Editing a minibinder against TsaB

The target is TsaB, the dimerization subunit of the tRNA threonylcarbamoyltransferase complex, from a Patescibacteria bacterium: MNCLFLDIASHEGTIALIGNEKVISKREVSTRVRDHELIPLVEECLEEAGWEYSDLTHLACVIGPGGFTSLRVAVSYSNTIIDQLEVEGVGVHLSDLHEARMCQDSESGIRNPDVLWLHATKRDLMFVRGFGEYEEIWREPTLISVDAFSQRIAAESRGFPLQWTGELLDSQKEALKELNLQEAELRSIEDILPKFVSGLTYVKKPLEPWYGRGF

The starting design is a 71-residue minibinder: GRRRLDLEKLLIFIWKQLLDFVRDEKLAEELEKYMEKIREPLANSRDPEEGENLAREAFSKVIEALREEDR

Folding the sequences together gives this model.
Amino acid sequence: MNCLFLDIASHEGTIALIGNEKVISKREVSTRVRDHELIPLVEECLEEAGWEYSDLTHLACVIGPGGFTSLRVAVSYSNTIIDQLEVEGVGVHLSDLHEARMCQDSESGIRNPDVLWLHATKRDLMFVRGFGEYEEIWREPTLISVDAFSQRIAAESRGFPLQWTGELLDSQKEALKELNLQEAELRSIEDILPKFVSGLTYVKKPLEPWYGRGF
Amino acid sequence: GRRRLDLEKLLIFIWKQLLDFVRDEKLAEELEKYMEKIREPLANSRDPEEGENLAREAFSKVIEALREEDR
């Protein structure tokens, strides 16, 4: 497997090449300002790895959530590579990537940690997904207002810090300040990517942006 | 060289994919007309930098169109 991983949707995204269970090269990416820099950055990664486009066998692309234009650029690039080079592709949801990064050293095959994945869409709106004990509340990414989330979590009355990961606006962090949210520890992207991308189910069909199911 | 041809081709193919995301048919027609206007200059360009600049301008136009639709 020679895999190209693309995330230009995150506030701090990553372009990486993965070969034989390790990250061979990578570039950090900031959103929106870098939409047209995607190709040069991939080419820098290829050159550093000593690869050509024809060496690619797989492509994993973050398809959301994120800025709509950045998602469309990433998906359009990915679909061009899949079609023109007959590369197998897969779309990645950010909450699945963060799930892989939040895994702690735990007993084999038991559970994810008790963490809330939160991702801003607008000032007063976000996606939430719950892991561990929160999974029964928010089994899959769910669009929710900041106020509704605050009310729902306040009803849980736990008396200890709530672990979270994802991306929130500063105004949202301030609005949620009384909930005593603590950022979960995440494994580095370099550590998790080789296993993460090798465990995905690839197909030879076009990818589509994930804008948010249910709206 | 090989790099110049690869970049131009990739930008044009990606541009075609991005055009499919433009929902306003009138705007999509304007973008298609723009591409038709630059097709001959791109094909006849002997300067690699000129060809690259034309392709980047086309790419920027469709990106800006998508950003406008997202507002």

The site is mostly helical. The binder's first helix lies against target I39, Y53, R72, V73, S76, Y77, T80 and Q84, while its third meets a more polar patch around target D35, H36, T69 and R72. All structures and binding changes here are computed, not measured. Each step makes one edit to the working design, the best binder so far.

The first step, L66A, shortens a third-helix leucine that only grazes target T69. This edit may render the binder far less potent than the working design. No reliable pose emerges, and so faint a contact hardly explains the loss. The leucine may instead support the binder's own fold.

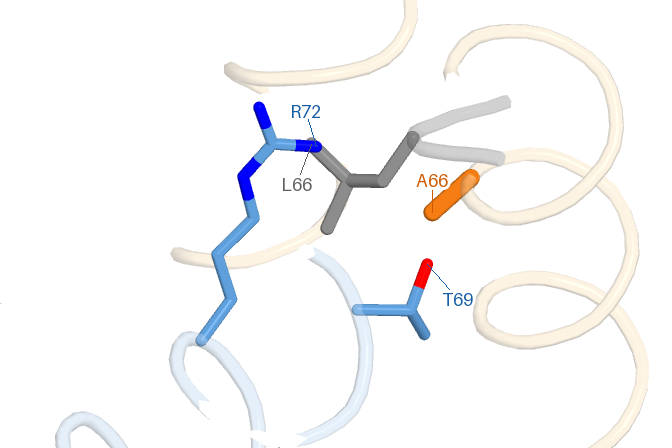
L66A near target T69 and R72, with the old side chain gray, the new one orange and target residues blue. In every panel, a dashed line is a polar contact in that particular model; the description keeps to bonds found in a majority of the models.

D70N removes the charge from a third-helix aspartate that hydrogen-bonds to target T69 and forms a salt bridge with target R72. The predicted verdict is worsened binding. The pose is uncertain, but asparagine is close to aspartate in size, which points to the missing charge.

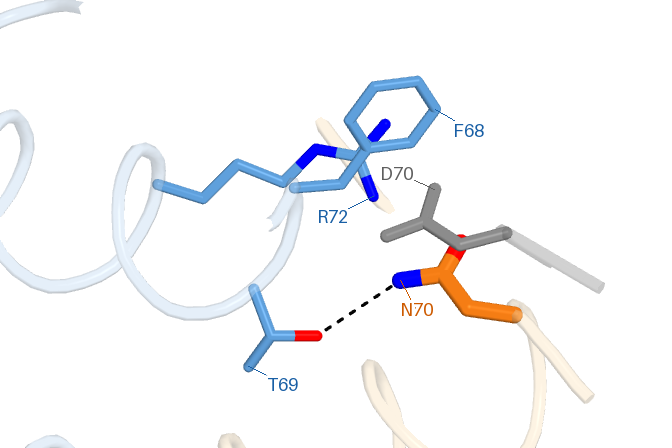
D70N beside target F68, T69 and R72.

I63R replaces a third-helix isoleucine nestled against target D35, H36 and V73. The edit is expected to weaken the complex. Arginine gains a salt bridge to target D35 but leaves V73, and binder L10 loses target Y53. The new charge pair apparently cannot repay the lost nonpolar packing.

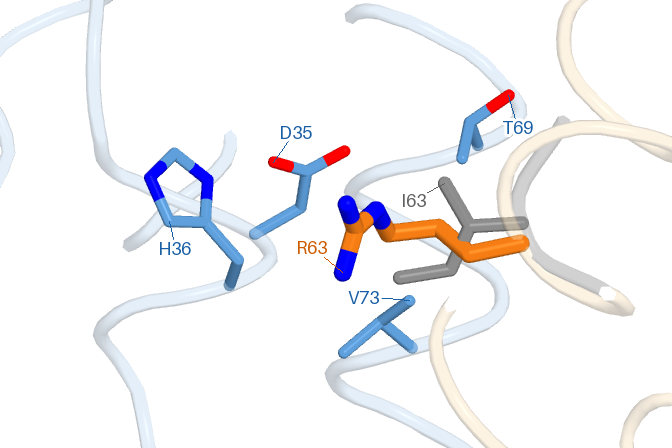
I63R among target D35, H36, T69 and V73.

F21D puts an acid in place of a first-helix ring that rests on target R72. Carrying it, the modelled complex appears less stable than the working design's. Aspartate still touches R72 and adds a hydrogen bond involving the backbone. Among several shifts elsewhere, binder D70 loses its salt bridge to that arginine and binder F13 loses target Q84. The ring may help hold the arginine in position.

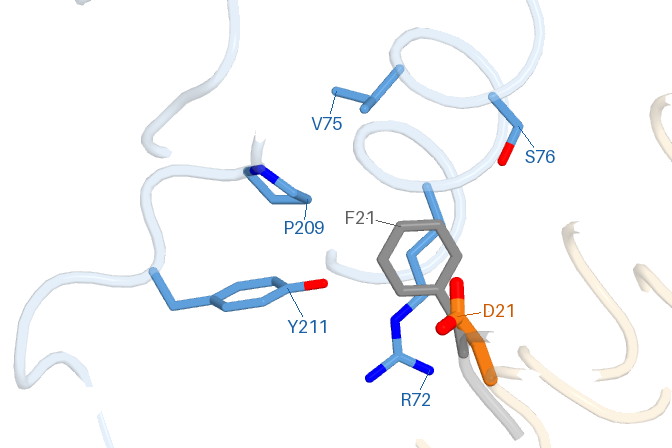
F21D with target R72, S76, P209 and Y211.

L10M changes a first-helix leucine that leans on target Y53. The variant is predicted to bind about as well as the working design. Methionine brushes target Y53, Y77, T80 and I81, so its flexible, nonpolar chain seems tolerated without adding much. Leucine stays.

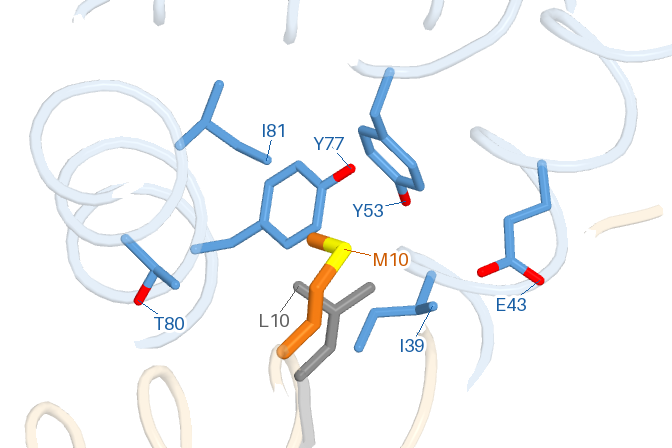
L10M near target Y53, Y77, T80 and I81.

L66F enlarges the leucine lying at the edge of target T69. This may make the binder less potent than the working design. There is no dependable pose to inspect, but with both alanine and phenylalanine disfavored, the position probably needs leucine's size and shape.

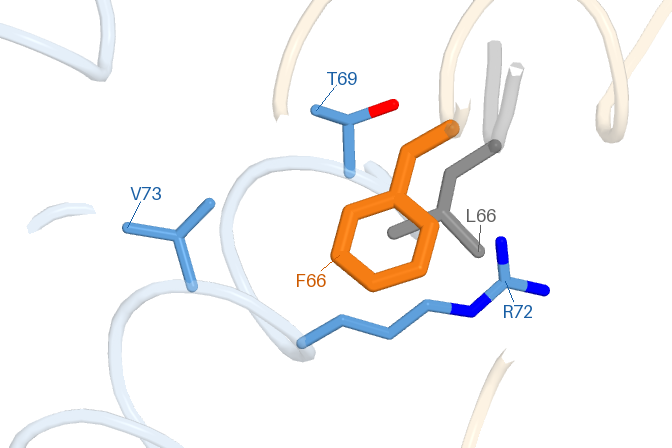
L66F near target T69, R72 and V73.

L10R brings a positive charge to the leucine position against target Y53. The computed verdict is that binding worsens. The new contacts cannot be placed with confidence. Since methionine is tolerated, the likely trouble is a charge in largely nonpolar surroundings.

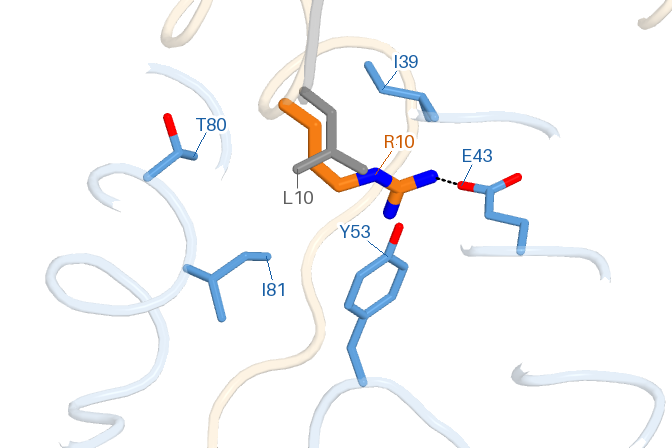
L10R with target I39, E43, Y53 and I81.

D70Y substitutes a large aromatic for the aspartate bonded to target T69 and R72. A weaker complex is expected. No trustworthy pose results, though tyrosine, like asparagine, lacks the charge to preserve the salt bridge.

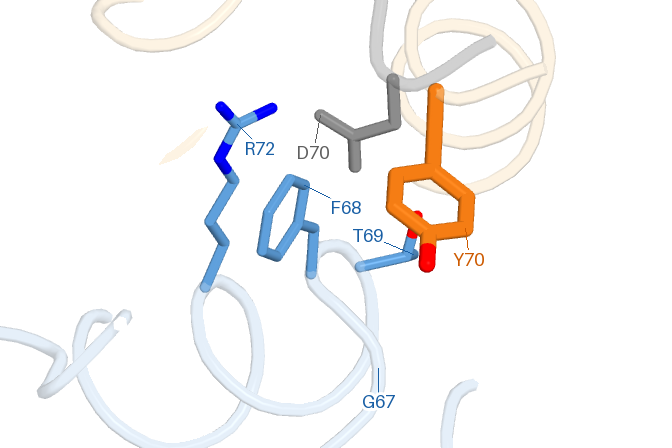
D70Y beside target F68, T69 and R72.

R67V replaces a third-helix arginine that forms a salt bridge with target D35 and touches target T69. With valine, the modelled complex appears about as stable as before. The T69 contact survives and the bridge goes, suggesting that this charge pair contributes little overall. The working design keeps arginine.

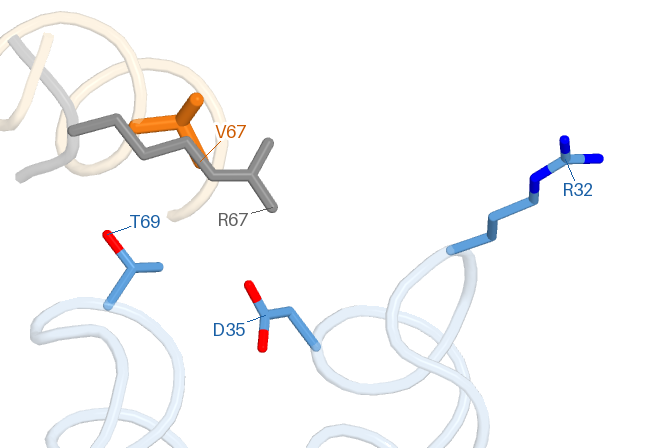
R67V with target R32, D35 and T69.

D70H offers an imidazole ring where aspartate engages target T69 and R72. This variant is predicted to be a worse binder than the working design. Its pose is unresolved. Histidine can form hydrogen bonds, as can asparagine and tyrosine, so their shared shortcoming is probably the absent negative charge.

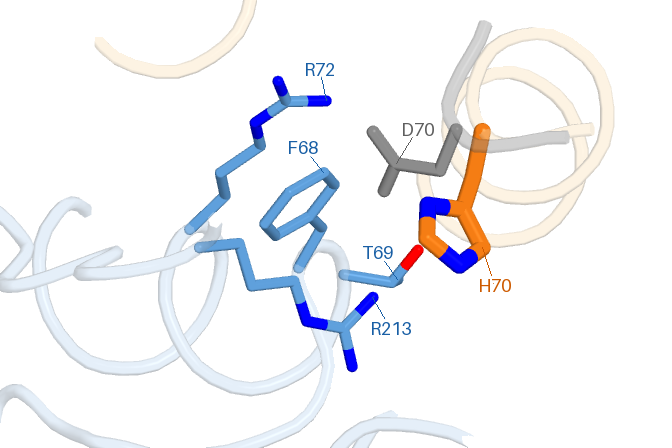
D70H near target F68, T69, R72 and R213.

S60N lengthens a third-helix serine that has no consistent contact with the target. The edit may render the binder far more potent than the working design. Asparagine reaches target H36, while binder L5 picks up target L85 and binder L10 picks up target Y77. The longer polar side chain plausibly fills a gap and helps the whole binder settle. S60N joins the working design.

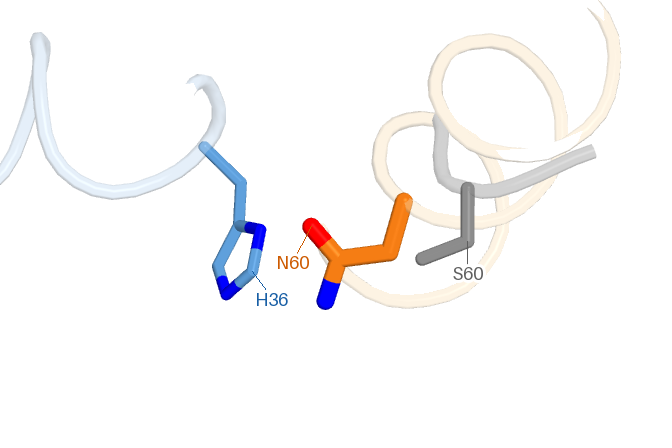
S60N beside target H36.

R4Y alters a loop arginine near the binder's N-terminus that lightly touches target E52. The predicted verdict, now against the design carrying N60, is worsened binding. Tyrosine finds no lasting partner on the target. A loose attraction between opposite charges may have been useful even at this margin.

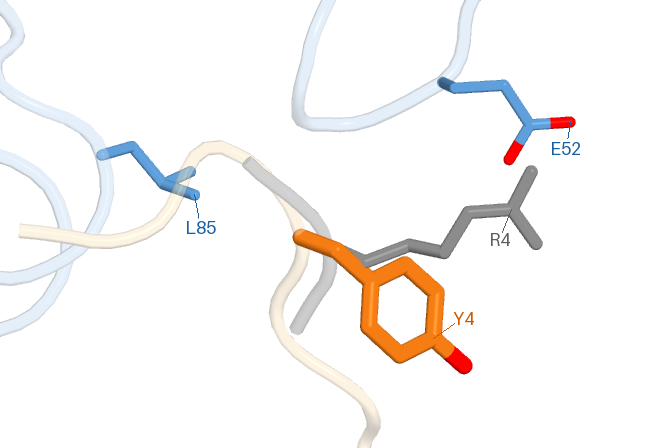
R4Y near target E52 and L85.

L7F adds bulk to a first-helix leucine that skims target I39 and E43. It is expected to weaken the complex greatly. Phenylalanine presses on target I39, but binder L10 and L11 both lose their contact with that residue, although binder I14 gains target T80. The ring seems to win its place by crowding out its neighbors.

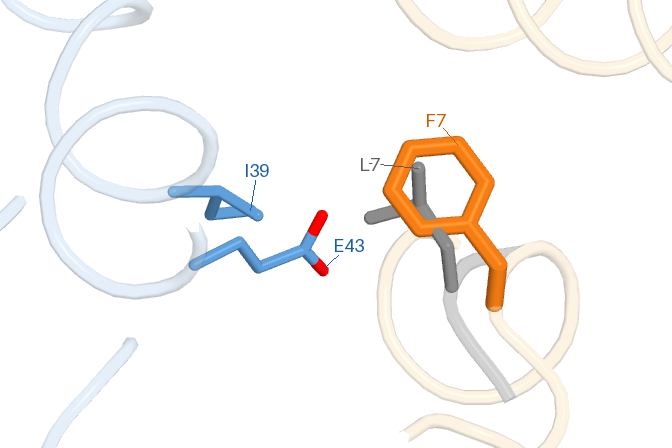
L7F with target I39 and E43.

Q17R replaces a first-helix glutamine that, in the working design, lies against target S76 and hydrogen-bonds to its backbone and to target T80. Carrying this edit, the modelled complex appears more stable. Arginine keeps the S76 packing and the T80 bond, extends to target N79 and forms a salt bridge with target D83. Its reach probably lets it add a charge pair while giving up little. Q17R is carried forward with S60N.

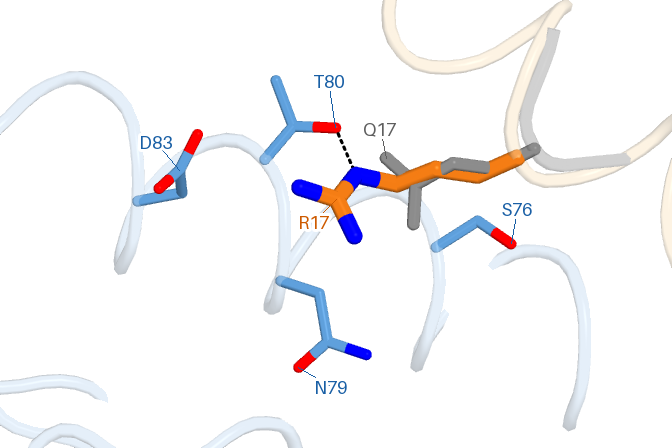
Q17R among target S76, N79, T80 and D83.

I14T puts a smaller, polar residue in place of a first-helix isoleucine that contacts target I39, S76, Y77 and T80. The variant is predicted to be a better binder than the working design. Threonine lets go of I39, stays against S76 and Y77, and hydrogen-bonds to T80. It is branched like isoleucine, so it likely preserves much of the fit while pairing its hydroxyl with the target. The edit is kept.

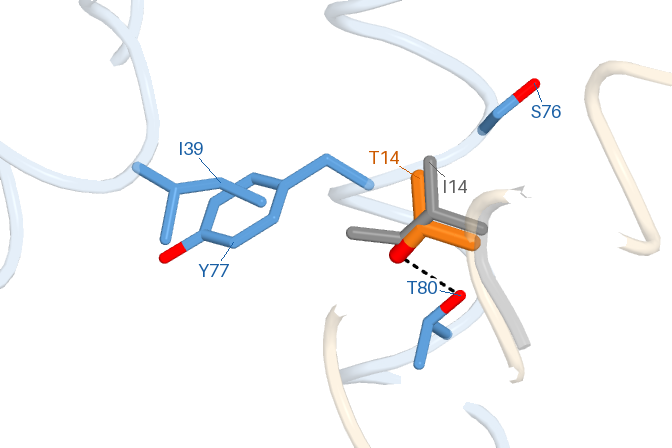
I14T with target I39, S76, Y77 and T80.

The best design overall combines S60N, Q17R and I14T, and is predicted to bind far better than the start: GRRRLDLEKLLIFTWKRLLDFVRDEKLAEELEKYMEKIREPLANSRDPEEGENLAREAFNKVIEALREEDR

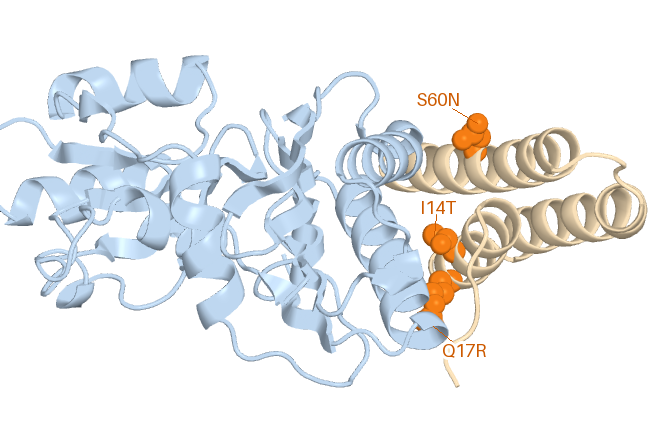
The final complex, with the target pale blue, the binder pale orange and the side chains changed by I14T, Q17R and S60N as orange spheres.

The predictions favor a binder that presents two helices, mixing nonpolar packing with well-placed polar groups. On the first helix, they favor a nonpolar chain such as leucine or methionine at 10, threonine at 14 to bond with target T80, arginine at 17 to reach target D83, and phenylalanine over an acid at 21, against target R72. Binder F13 and L18 add packing, though neither is varied here.

On the third helix, they favor asparagine at 60, which in the final model hydrogen-bonds to target H36, as does binder E64. They also favor isoleucine at 63 against target V73, leucine at 66, and aspartate at 70 facing target T69 and R72. Position 67 accepts either arginine or valine.

The changes to avoid, by these predictions, are removing the binder's negative charge at 70, placing arginine at the packing positions 10 or 63, shrinking or enlarging L66, and introducing an aromatic ring at 4 or 7. A new contact appears most useful when the packing around it survives.